Client: The target is small ribosomal subunit protein bS6 from Eubacteriales.

Target sequence: MNKYELVYVLSTTQGDEAVAAASEKVQALVASKGTVTNVEEWGRRKLAYEIRDEKEGFYVVVNFEAAADAPYEIDRILKINEDVLRYLLIRKDN

Starting nanobody: EVQLVESGGGVVQPGGSLRLSCVASRISYSLFSVAWYRQTPGNQRDWLATIAFSEFTDYADSVKGRFTVSRDNAKNTVYLQMNSLRPEDTALYYCRDNFFDYWGQGTLVTVSS

Predicted complex (target, then binder):
Amino acid sequence: MNKYELVYVLSTTQGDEAVAAASEKVQALVASKGTVTNVEEWGRRKLAYEIRDEKEGFYVVVNFEAAADAPYEIDRILKINEDVLRYLLIRKDN
Amino acid sequence: EVQLVESGGGVVQPGGSLRLSCVASRISYSLFSVAWYRQTPGNQRDWLATIAFSEFTDYADSVKGRFTVSRDNAKNTVYLQMNSLRPEDTALYYCRDNFFDYWGQGTLVTVSS
């Protein structure tokens, strides 16, 4: 089992309920591949640059533990998720 | 547009210390995964250290034990503490936002007697 950190940014254009649903979907995806150990919602923040004509997003940080193949599946699914503007997945090995 | 701003560079004697800072130009933008690099004339940028939002850190062998990357999330700032500086550490130092793949303009560190 390895430790990971996922940061993702959700589109906010469809309102707070849509953001919450999108976040739950991403968290469910992570939970289906491993064990979530922490979730921090940072909320609405400015993007470094526009993505899909959007200037802000809803930021969430998830720490989880999973087998080494889990990041590939998470990455594959997040790449095609229209609610996710940007994400970064980091393996935390010491 | 958000920009990264490095600061804290300067001239220091061998064996000395400096602390570099990396901030975003807008308070509403959060730094999550940040890396430090350095560049000497005629060379590519060399990776030095990375810090994740969770404060997990990783270092290049050339700086392990001498450099420490840290963060203060309340100030939205990432630091590079450089100790036991050597003349070969003279370089232009950059921070990079790994989340958006975005660089600062750099801060110059000169180690010379």
């Amino acid at each position: 089992m390895n430790k990971y950190e996922l940061v993702y940014v959700l589109s906010t254009t469809q309102g707070d309920e849509a953001v919450a649903a999108a976040s739950e979907k991403v968290q469910a995806l992570v939970a289906s591949k491993g064990t979530v150990t922490n979730v921090e919602e940072w909320g609405r923040r400015k993007l470094a640059y526009e993505i899909r004509d959007e200037k802000e997003g809803f930021y969430v940080v998830v720490n989880f533990e999973a087998a080494a193949d889990a990041p590939y599946e998470i990455d594959r699914i997040l790449k095609i998720n229209e609610d996710v503007l940007r994400y970064l997945l980091i393996r935390k090995d010491n | 547009e958000v920009q990264l701003v490095e600061s804290g560079g300067g001239v220091v004697q061998p064996g000395g210390s400096l602390r570099l800072s990396c901030v975003a130009s807008r308070i509403s933008y959060s730094l999550f995964s940040v890396a430090w690099y350095r560049q000497t004339p005629g060379n590519q940028r060399d990776w030095l250290a990375t810090i994740a939002f969770s404060e997990f850190t990783d270092y290049a062998d050339s700086v392990k034990g001498r450099f420490t990357v840290s963060r203060d999330n309340a100030k939205n700032t990432v630091y590079l503490q450089m100790n036991s500086l050597r003349p070969e550490d003279t370089a232009l130092y950059y921070c990079r936002d790994n989340f958006f793949d975005y660089w600062g303009q750099g801060t110059l560190v000169t180690v010379s007697s």

Consultant: All structures and effects here come from computation, not from experiment.

Client: Numbering each chain sequentially, what does F32W/F53G/F56M/N98D do to the nanobody?

Consultant: Computed binding goes down, and no reliable complex emerges. In the starting design, our baseline, F32 in CDR1 and F53 in CDR2 both cover target W42 and V61. Enlarging one and removing the other's ring may disrupt that fit, but four simultaneous edits leave the cause open.

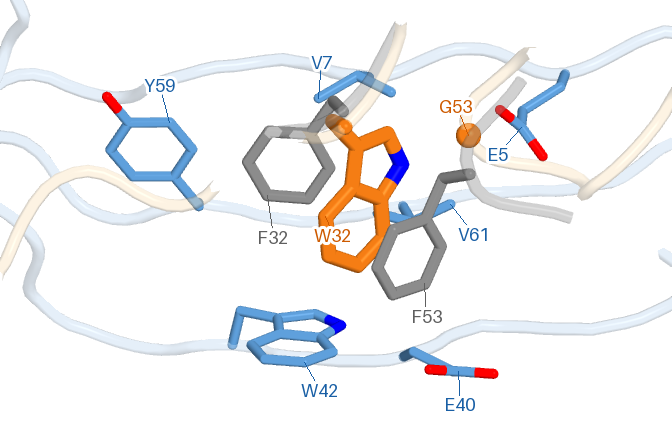
F32W and F53G overlaid on the baseline pose near target W42 and V61, with old side chains gray, new ones orange and target residues blue. In every panel, a dashed line is a polar contact in that particular model; the text goes by what most predictions agree on, which may be fewer bonds.

Client: What about S30A/F32L/F56Y/F100Y?

Consultant: Predicted binding is about level, so the baseline stays. Binder L32 keeps target Y59 but gives up V7, W42 and V61, while binder A30 settles against W42. The new tyrosines at 56 and 100 hydrogen-bond to the target's D93 backbone and Y59, respectively, though the bond to target Y49 disappears. Gains and losses may cancel.

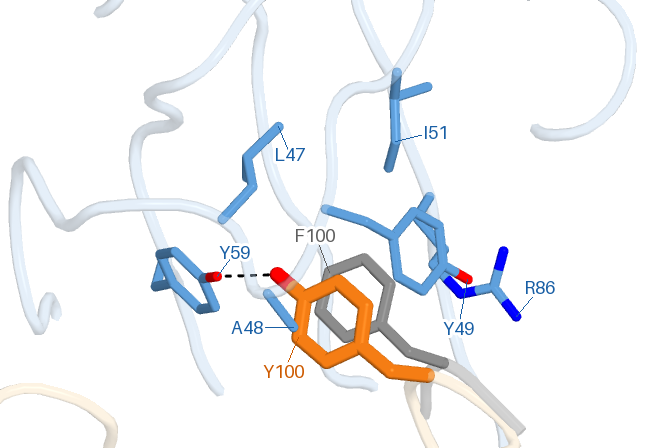
F100Y beside target A48, Y49, Y59 and R86.

Client: And S28Q/F53K/F56H/F99W?

Consultant: That set is predicted to weaken binding and yields no dependable pose. Binder F99, in CDR3, lies against target V7, V9, R86, Y87 and L88. Tryptophan may be too bulky there, or lysine may suit the nonpolar contacts of binder 53 poorly.

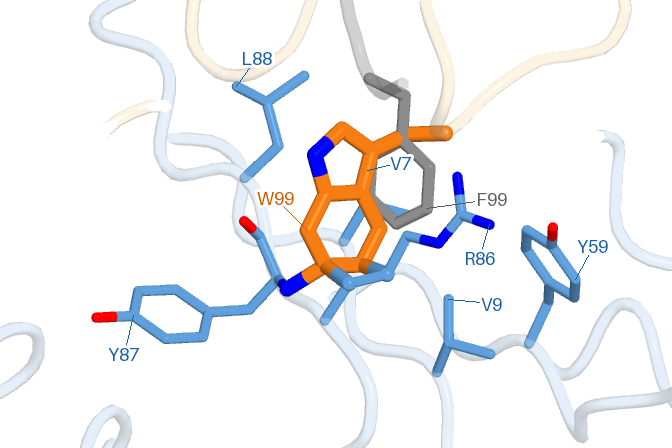
F99W among target V7, V9, Y87 and L88.

Client: How does A52G fare alone?

Consultant: It is inferior by the score, with an uncertain pose. Binder A52 only grazes target E5 and I90, so contacts explain little. Glycine might make CDR2 too flexible at this point.

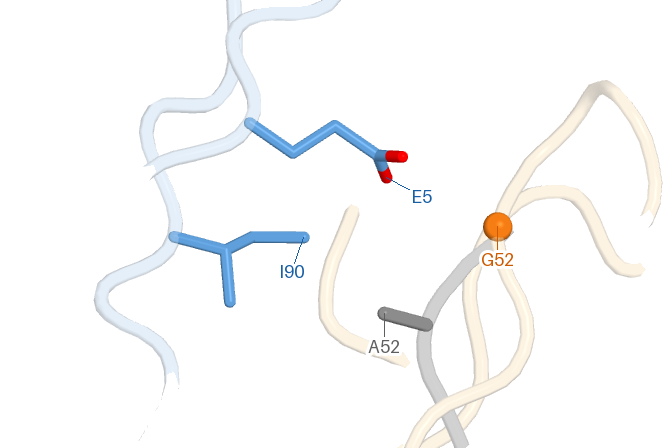
A52G near target E5 and I90.

Client: What happens with S30R/A52L/F56W/F100L?

Consultant: The variant is predicted to bind worse and cannot be placed reliably. Binder F100, in CDR3, rests on the target's L47, A48 and Y49 loop and on R86. Leucine may cover that surface less well, though the three enlarged side chains could also be responsible.

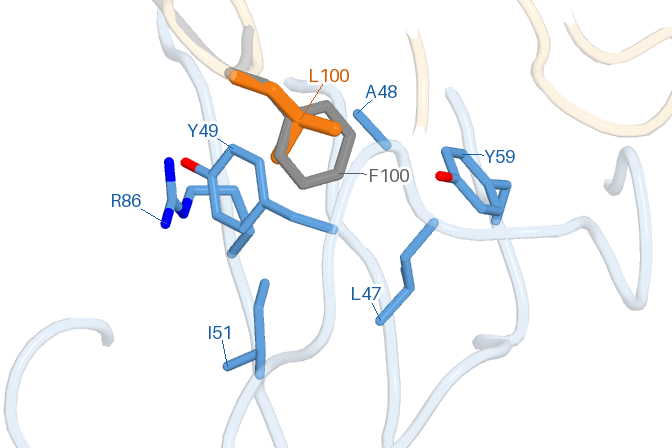
F100L overlaid on the baseline pose by target L47, A48, Y49 and R86.

Client: What does S33V/F53Y/D58N/F99L give?

Consultant: Computed binding goes up, and this becomes the baseline. Binder V33 packs against target L88 and I90, which serine scarcely reached. Binder Y53 retains the ring contacts and adds a hydrogen bond to target E40. Binder L99 sits against target V7, Y59 and Y87, while binder N58 just brushes target N94. A better nonpolar fit on the target's strands is plausible, but no single edit can take the credit.

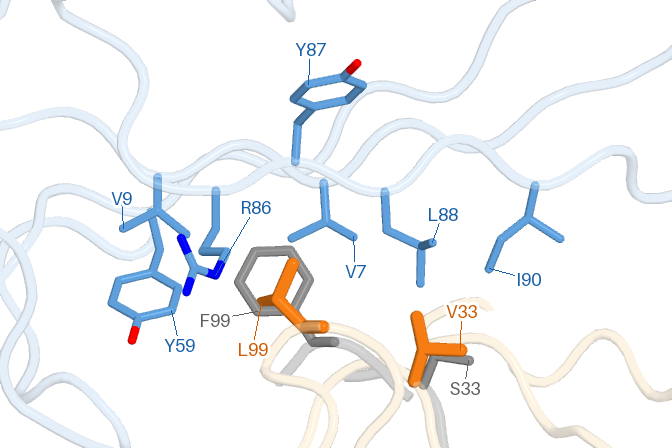
F99L and S33V against target V7, Y59, Y87, L88 and I90.

Client: From there, what about V33L/F56H/N58Q/F100H?

Consultant: It is predicted to diminish binding sharply, leaving no trustworthy pose. Binder F100 now also touches target I51 and Y59, and the more polar histidine may suit this largely hydrophobic patch badly. The other edits could contribute.

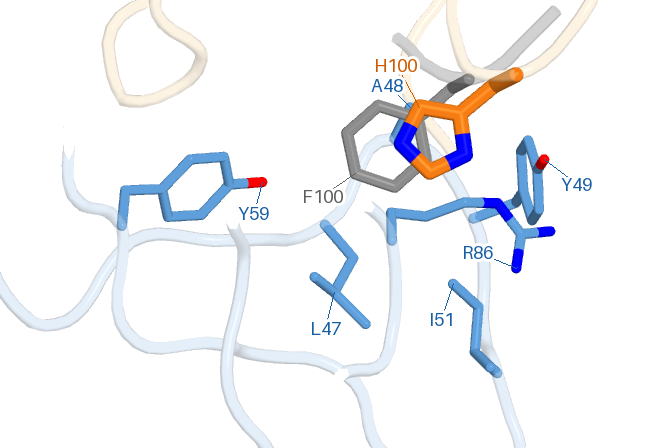
F100H overlaid on the baseline pose near target Y49, I51 and Y59.

Client: And Y53G by itself?

Consultant: Computed binding hardly moves, and we keep Y53. Glycine largely surrenders target E5, E40, W42 and V61, but binder S54 gains a hydrogen bond to target E40, and binder S30 one to target R45. Those may compensate, making the ring dispensable in this background.

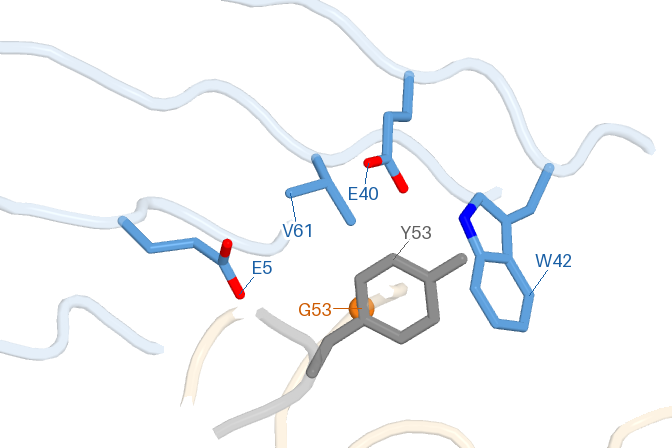
Y53G facing target E5, E40, W42 and V61.

Client: What does L99V do?

Consultant: It is predicted to weaken binding, and the pose becomes doubtful. Valine is still hydrophobic, but is perhaps too short to span target V7, Y59 and Y87 as leucine does.

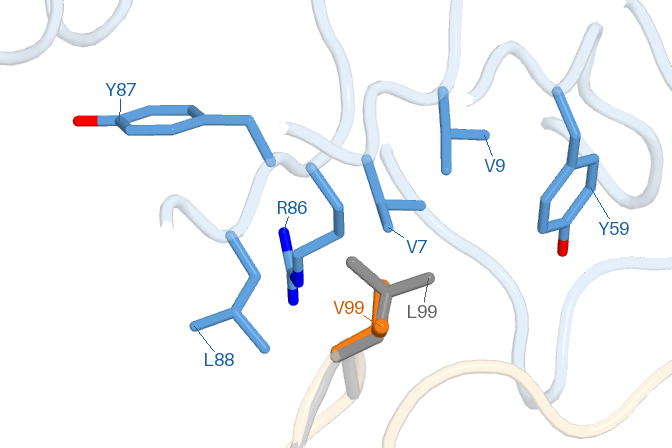
L99V near target V7, Y59 and Y87.

Client: How about V33I?

Consultant: Computed binding goes down, without a convincing complex. Binder V33 already meets target L88 and I90, so there may be no room for one more carbon.

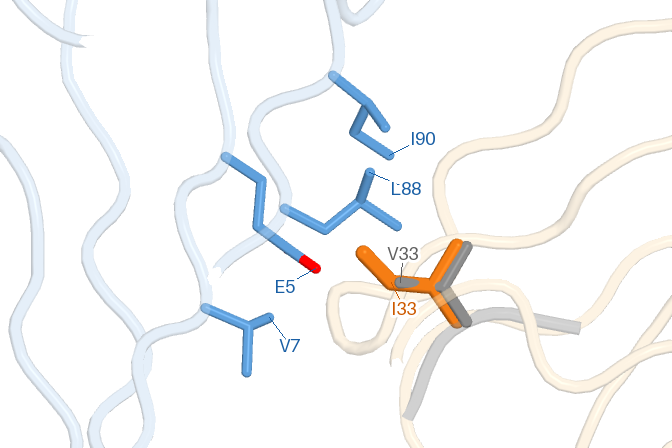
V33I beside target L88 and I90.

Client: And L99E?

Consultant: This is far inferior by the score, with no settled pose. It would put a carboxylate against target V7, Y59 and Y87. Burying that charge is probably costly, even with target R86 nearby.

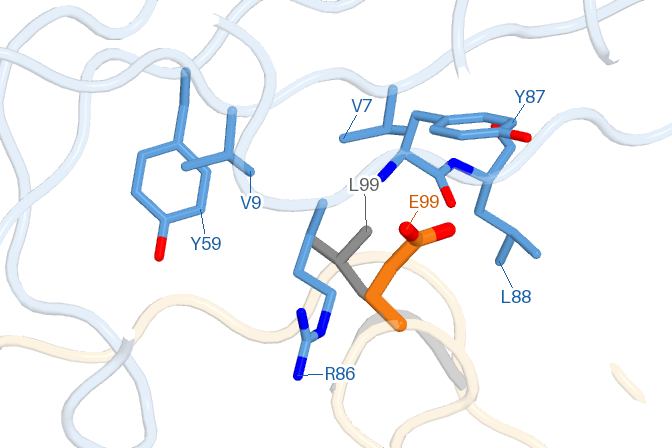
L99E overlaid on the baseline pose near target V7, Y59, R86 and Y87.

Client: What about L99F, the starting residue?

Consultant: It is predicted to bind much worse, and its placement is unreliable. Phenylalanine was accommodated in the starting design, so context seems to matter. Perhaps binder V33, now against target L88, takes space the ring needs. In this background, leucine beats smaller, larger and charged alternatives.

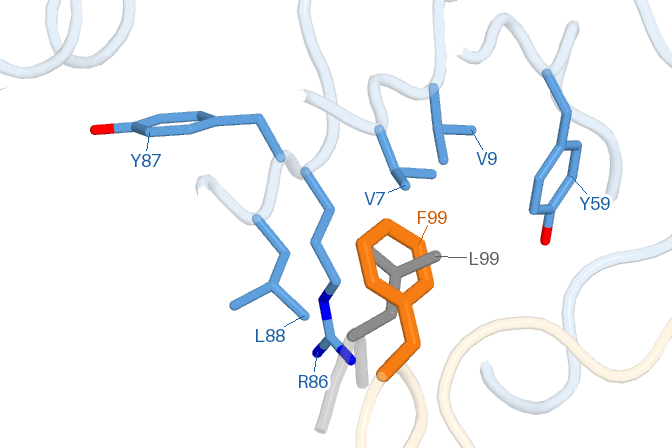
L99F among target V7, V9, Y87 and L88.

Client: How does S28Q/N58R/L99P/F100E turn out?

Consultant: Computed binding goes down steeply, and no credible pose remains. Binder 28 and 58 contact the target only faintly, whereas 99 and 100 pack extensively. Proline could distort CDR3 and glutamate puts charge in place of a ring, so I suspect those two, without proof.

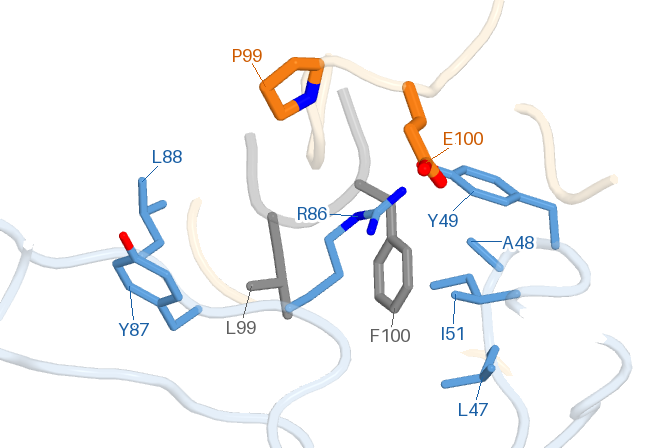
F100E and L99P overlaid on the baseline pose near target Y49, R86 and Y87.

Client: What does A52Y do?

Consultant: By the score it is inferior, and the pose is uncertain. The gap toward target E5 and I90 may be too narrow for a ring. Since glycine also fared worse, binder 52 seems to prefer a small side chain to either extreme.

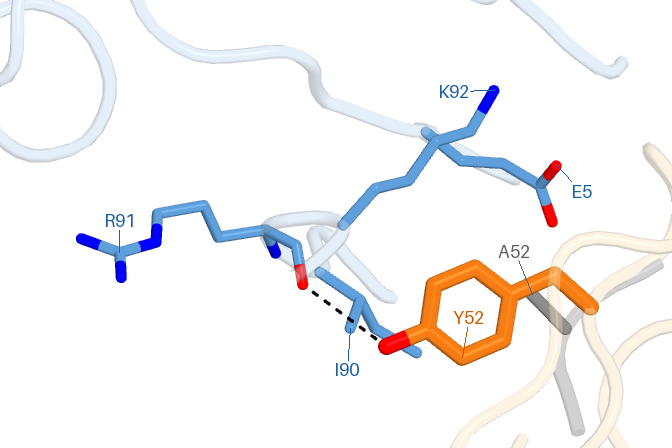
A52Y near target E5, I90, R91 and K92.

Client: And S28G/F32E/F56T/F100W?

Consultant: That is predicted to diminish binding greatly, with no dependable complex. Binder E32 would bring charge onto target V7, W42, Y59 and V61. Binder 56 also loses its ring beside target K92, and tryptophan at binder 100 may crowd the target's loop. Their effects cannot be separated.

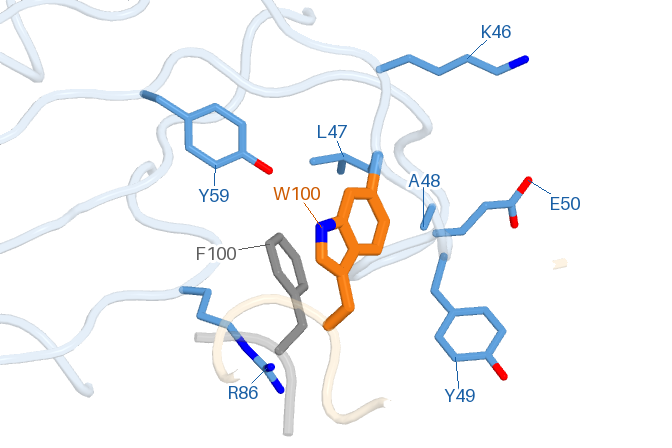
F100W beside target L47, A48, Y49 and R86.

Client: What happens with E55G?

Consultant: It is predicted to boost binding substantially and becomes the baseline. Neither residue at this CDR2 position makes a steady target contact, but neighboring binder F56 gains packing on target E5, I90 and R91. Glycine may let the loop turn so that the ring lies closer. Removing a negative charge from a loop facing target E5 and E40 could also help.

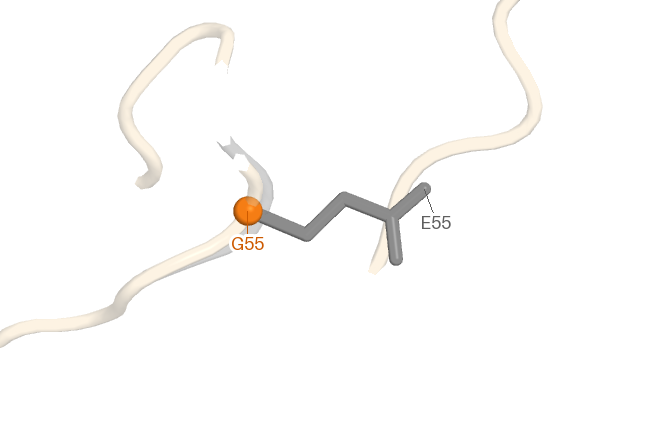
E55G, with no target residue close enough to be drawn.

Client: What about Y29F?

Consultant: Computed binding goes down a long way. This CDR1 residue keeps target A48 but loses L47, and framework V2 of the binder loses its backbone hydrogen bond to A48. The hydroxyl may help position this edge of the nanobody, although it had no identified bond to the target, so the contacts only partly explain the drop.

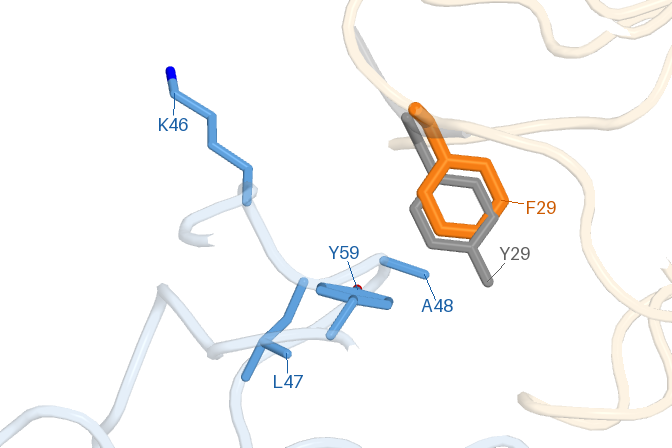
Y29F beside target L47 and A48.

Client: And F56I?

Consultant: The edit is predicted to weaken binding severely. Binder F56 spreads over target E5, I90, R91 and K92, whereas isoleucine reaches only K92. Binder A52 gains packing on target E5 and binder S54 a hydrogen bond to target N63, but these apparently cannot replace a broad, flat ring.

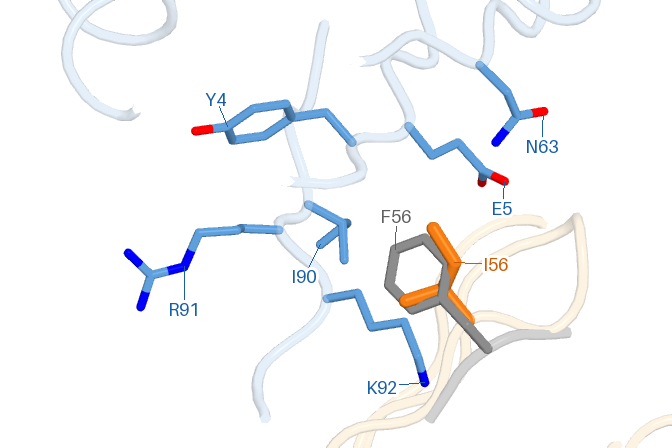
F56I near target E5, I90, R91 and K92.

Client: How does Y102I fare?

Consultant: It is predicted to strengthen binding, so it joins the baseline. At the end of CDR3, both tyrosine and isoleucine pack against target Y49. Isoleucine might fit that ring more comfortably, but the unchanged contact does not explain the gain.

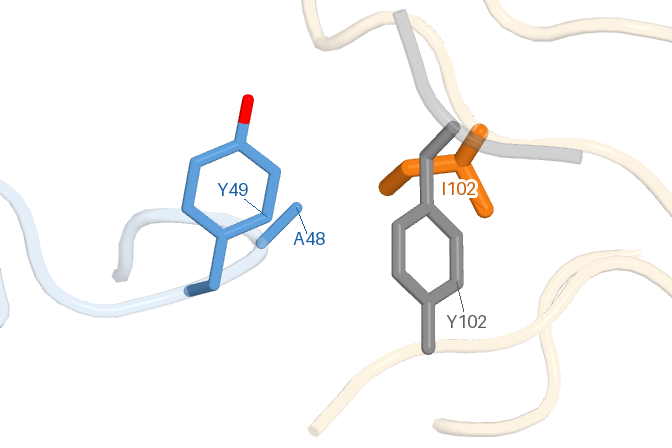
Y102I beside target A48 and Y49.

Client: Which design is best overall?

Consultant: The one carrying S33V/F53Y/E55G/D58N/F99L/Y102I. It is predicted to bind far better than the start, with a confidently modelled interface.

Final sequence: EVQLVESGGGVVQPGGSLRLSCVASRISYSLFVVAWYRQTPGNQRDWLATIAYSGFTNYADSVKGRFTVSRDNAKNTVYLQMNSLRPEDTALYYCRDNLFDIWGQGTLVTVSS

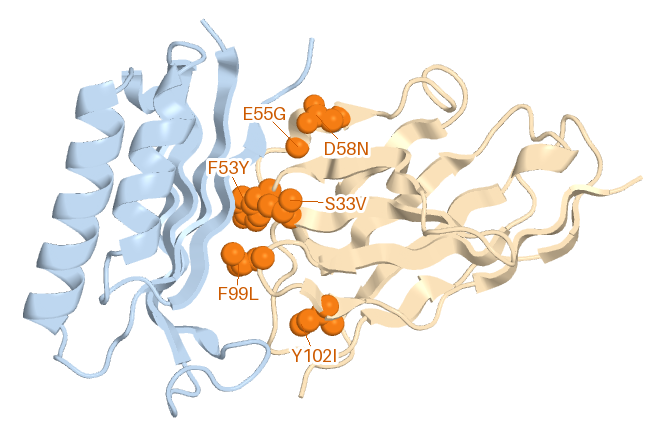
The final complex, with the target pale blue, the binder pale orange and side chains that differ from the start as orange spheres.

Client: So what does this target want from a binder?

Consultant: The predictions favor closely fitted hydrophobic side chains across its strands. That means binder F32 over target V7, W42, Y59 and V61, binder V33 against target L88 and I90, and, alongside that valine, binder L99 against target V7, Y59 and Y87. For the target loop around A48 and Y49, they favor Y29, F100 and I102 on the binder, though 32 and 100 were only ever edited in combinations.

In CDR2 they favor a small A52, a glycine at 55 and a ring at 56 lying over target I90, R91 and K92. Binder Y53, S54 and N58 supply hydrogen bonds, collectively reaching target E5, E40, W42, N63 and the backbone of R91 and D93, although 53 tolerated glycine.

They argue against extra bulk at binder 33 or 52, glycine at 52, a charged, shorter or larger residue at 99, and losing the hydroxyl at 29 or the ring at 56.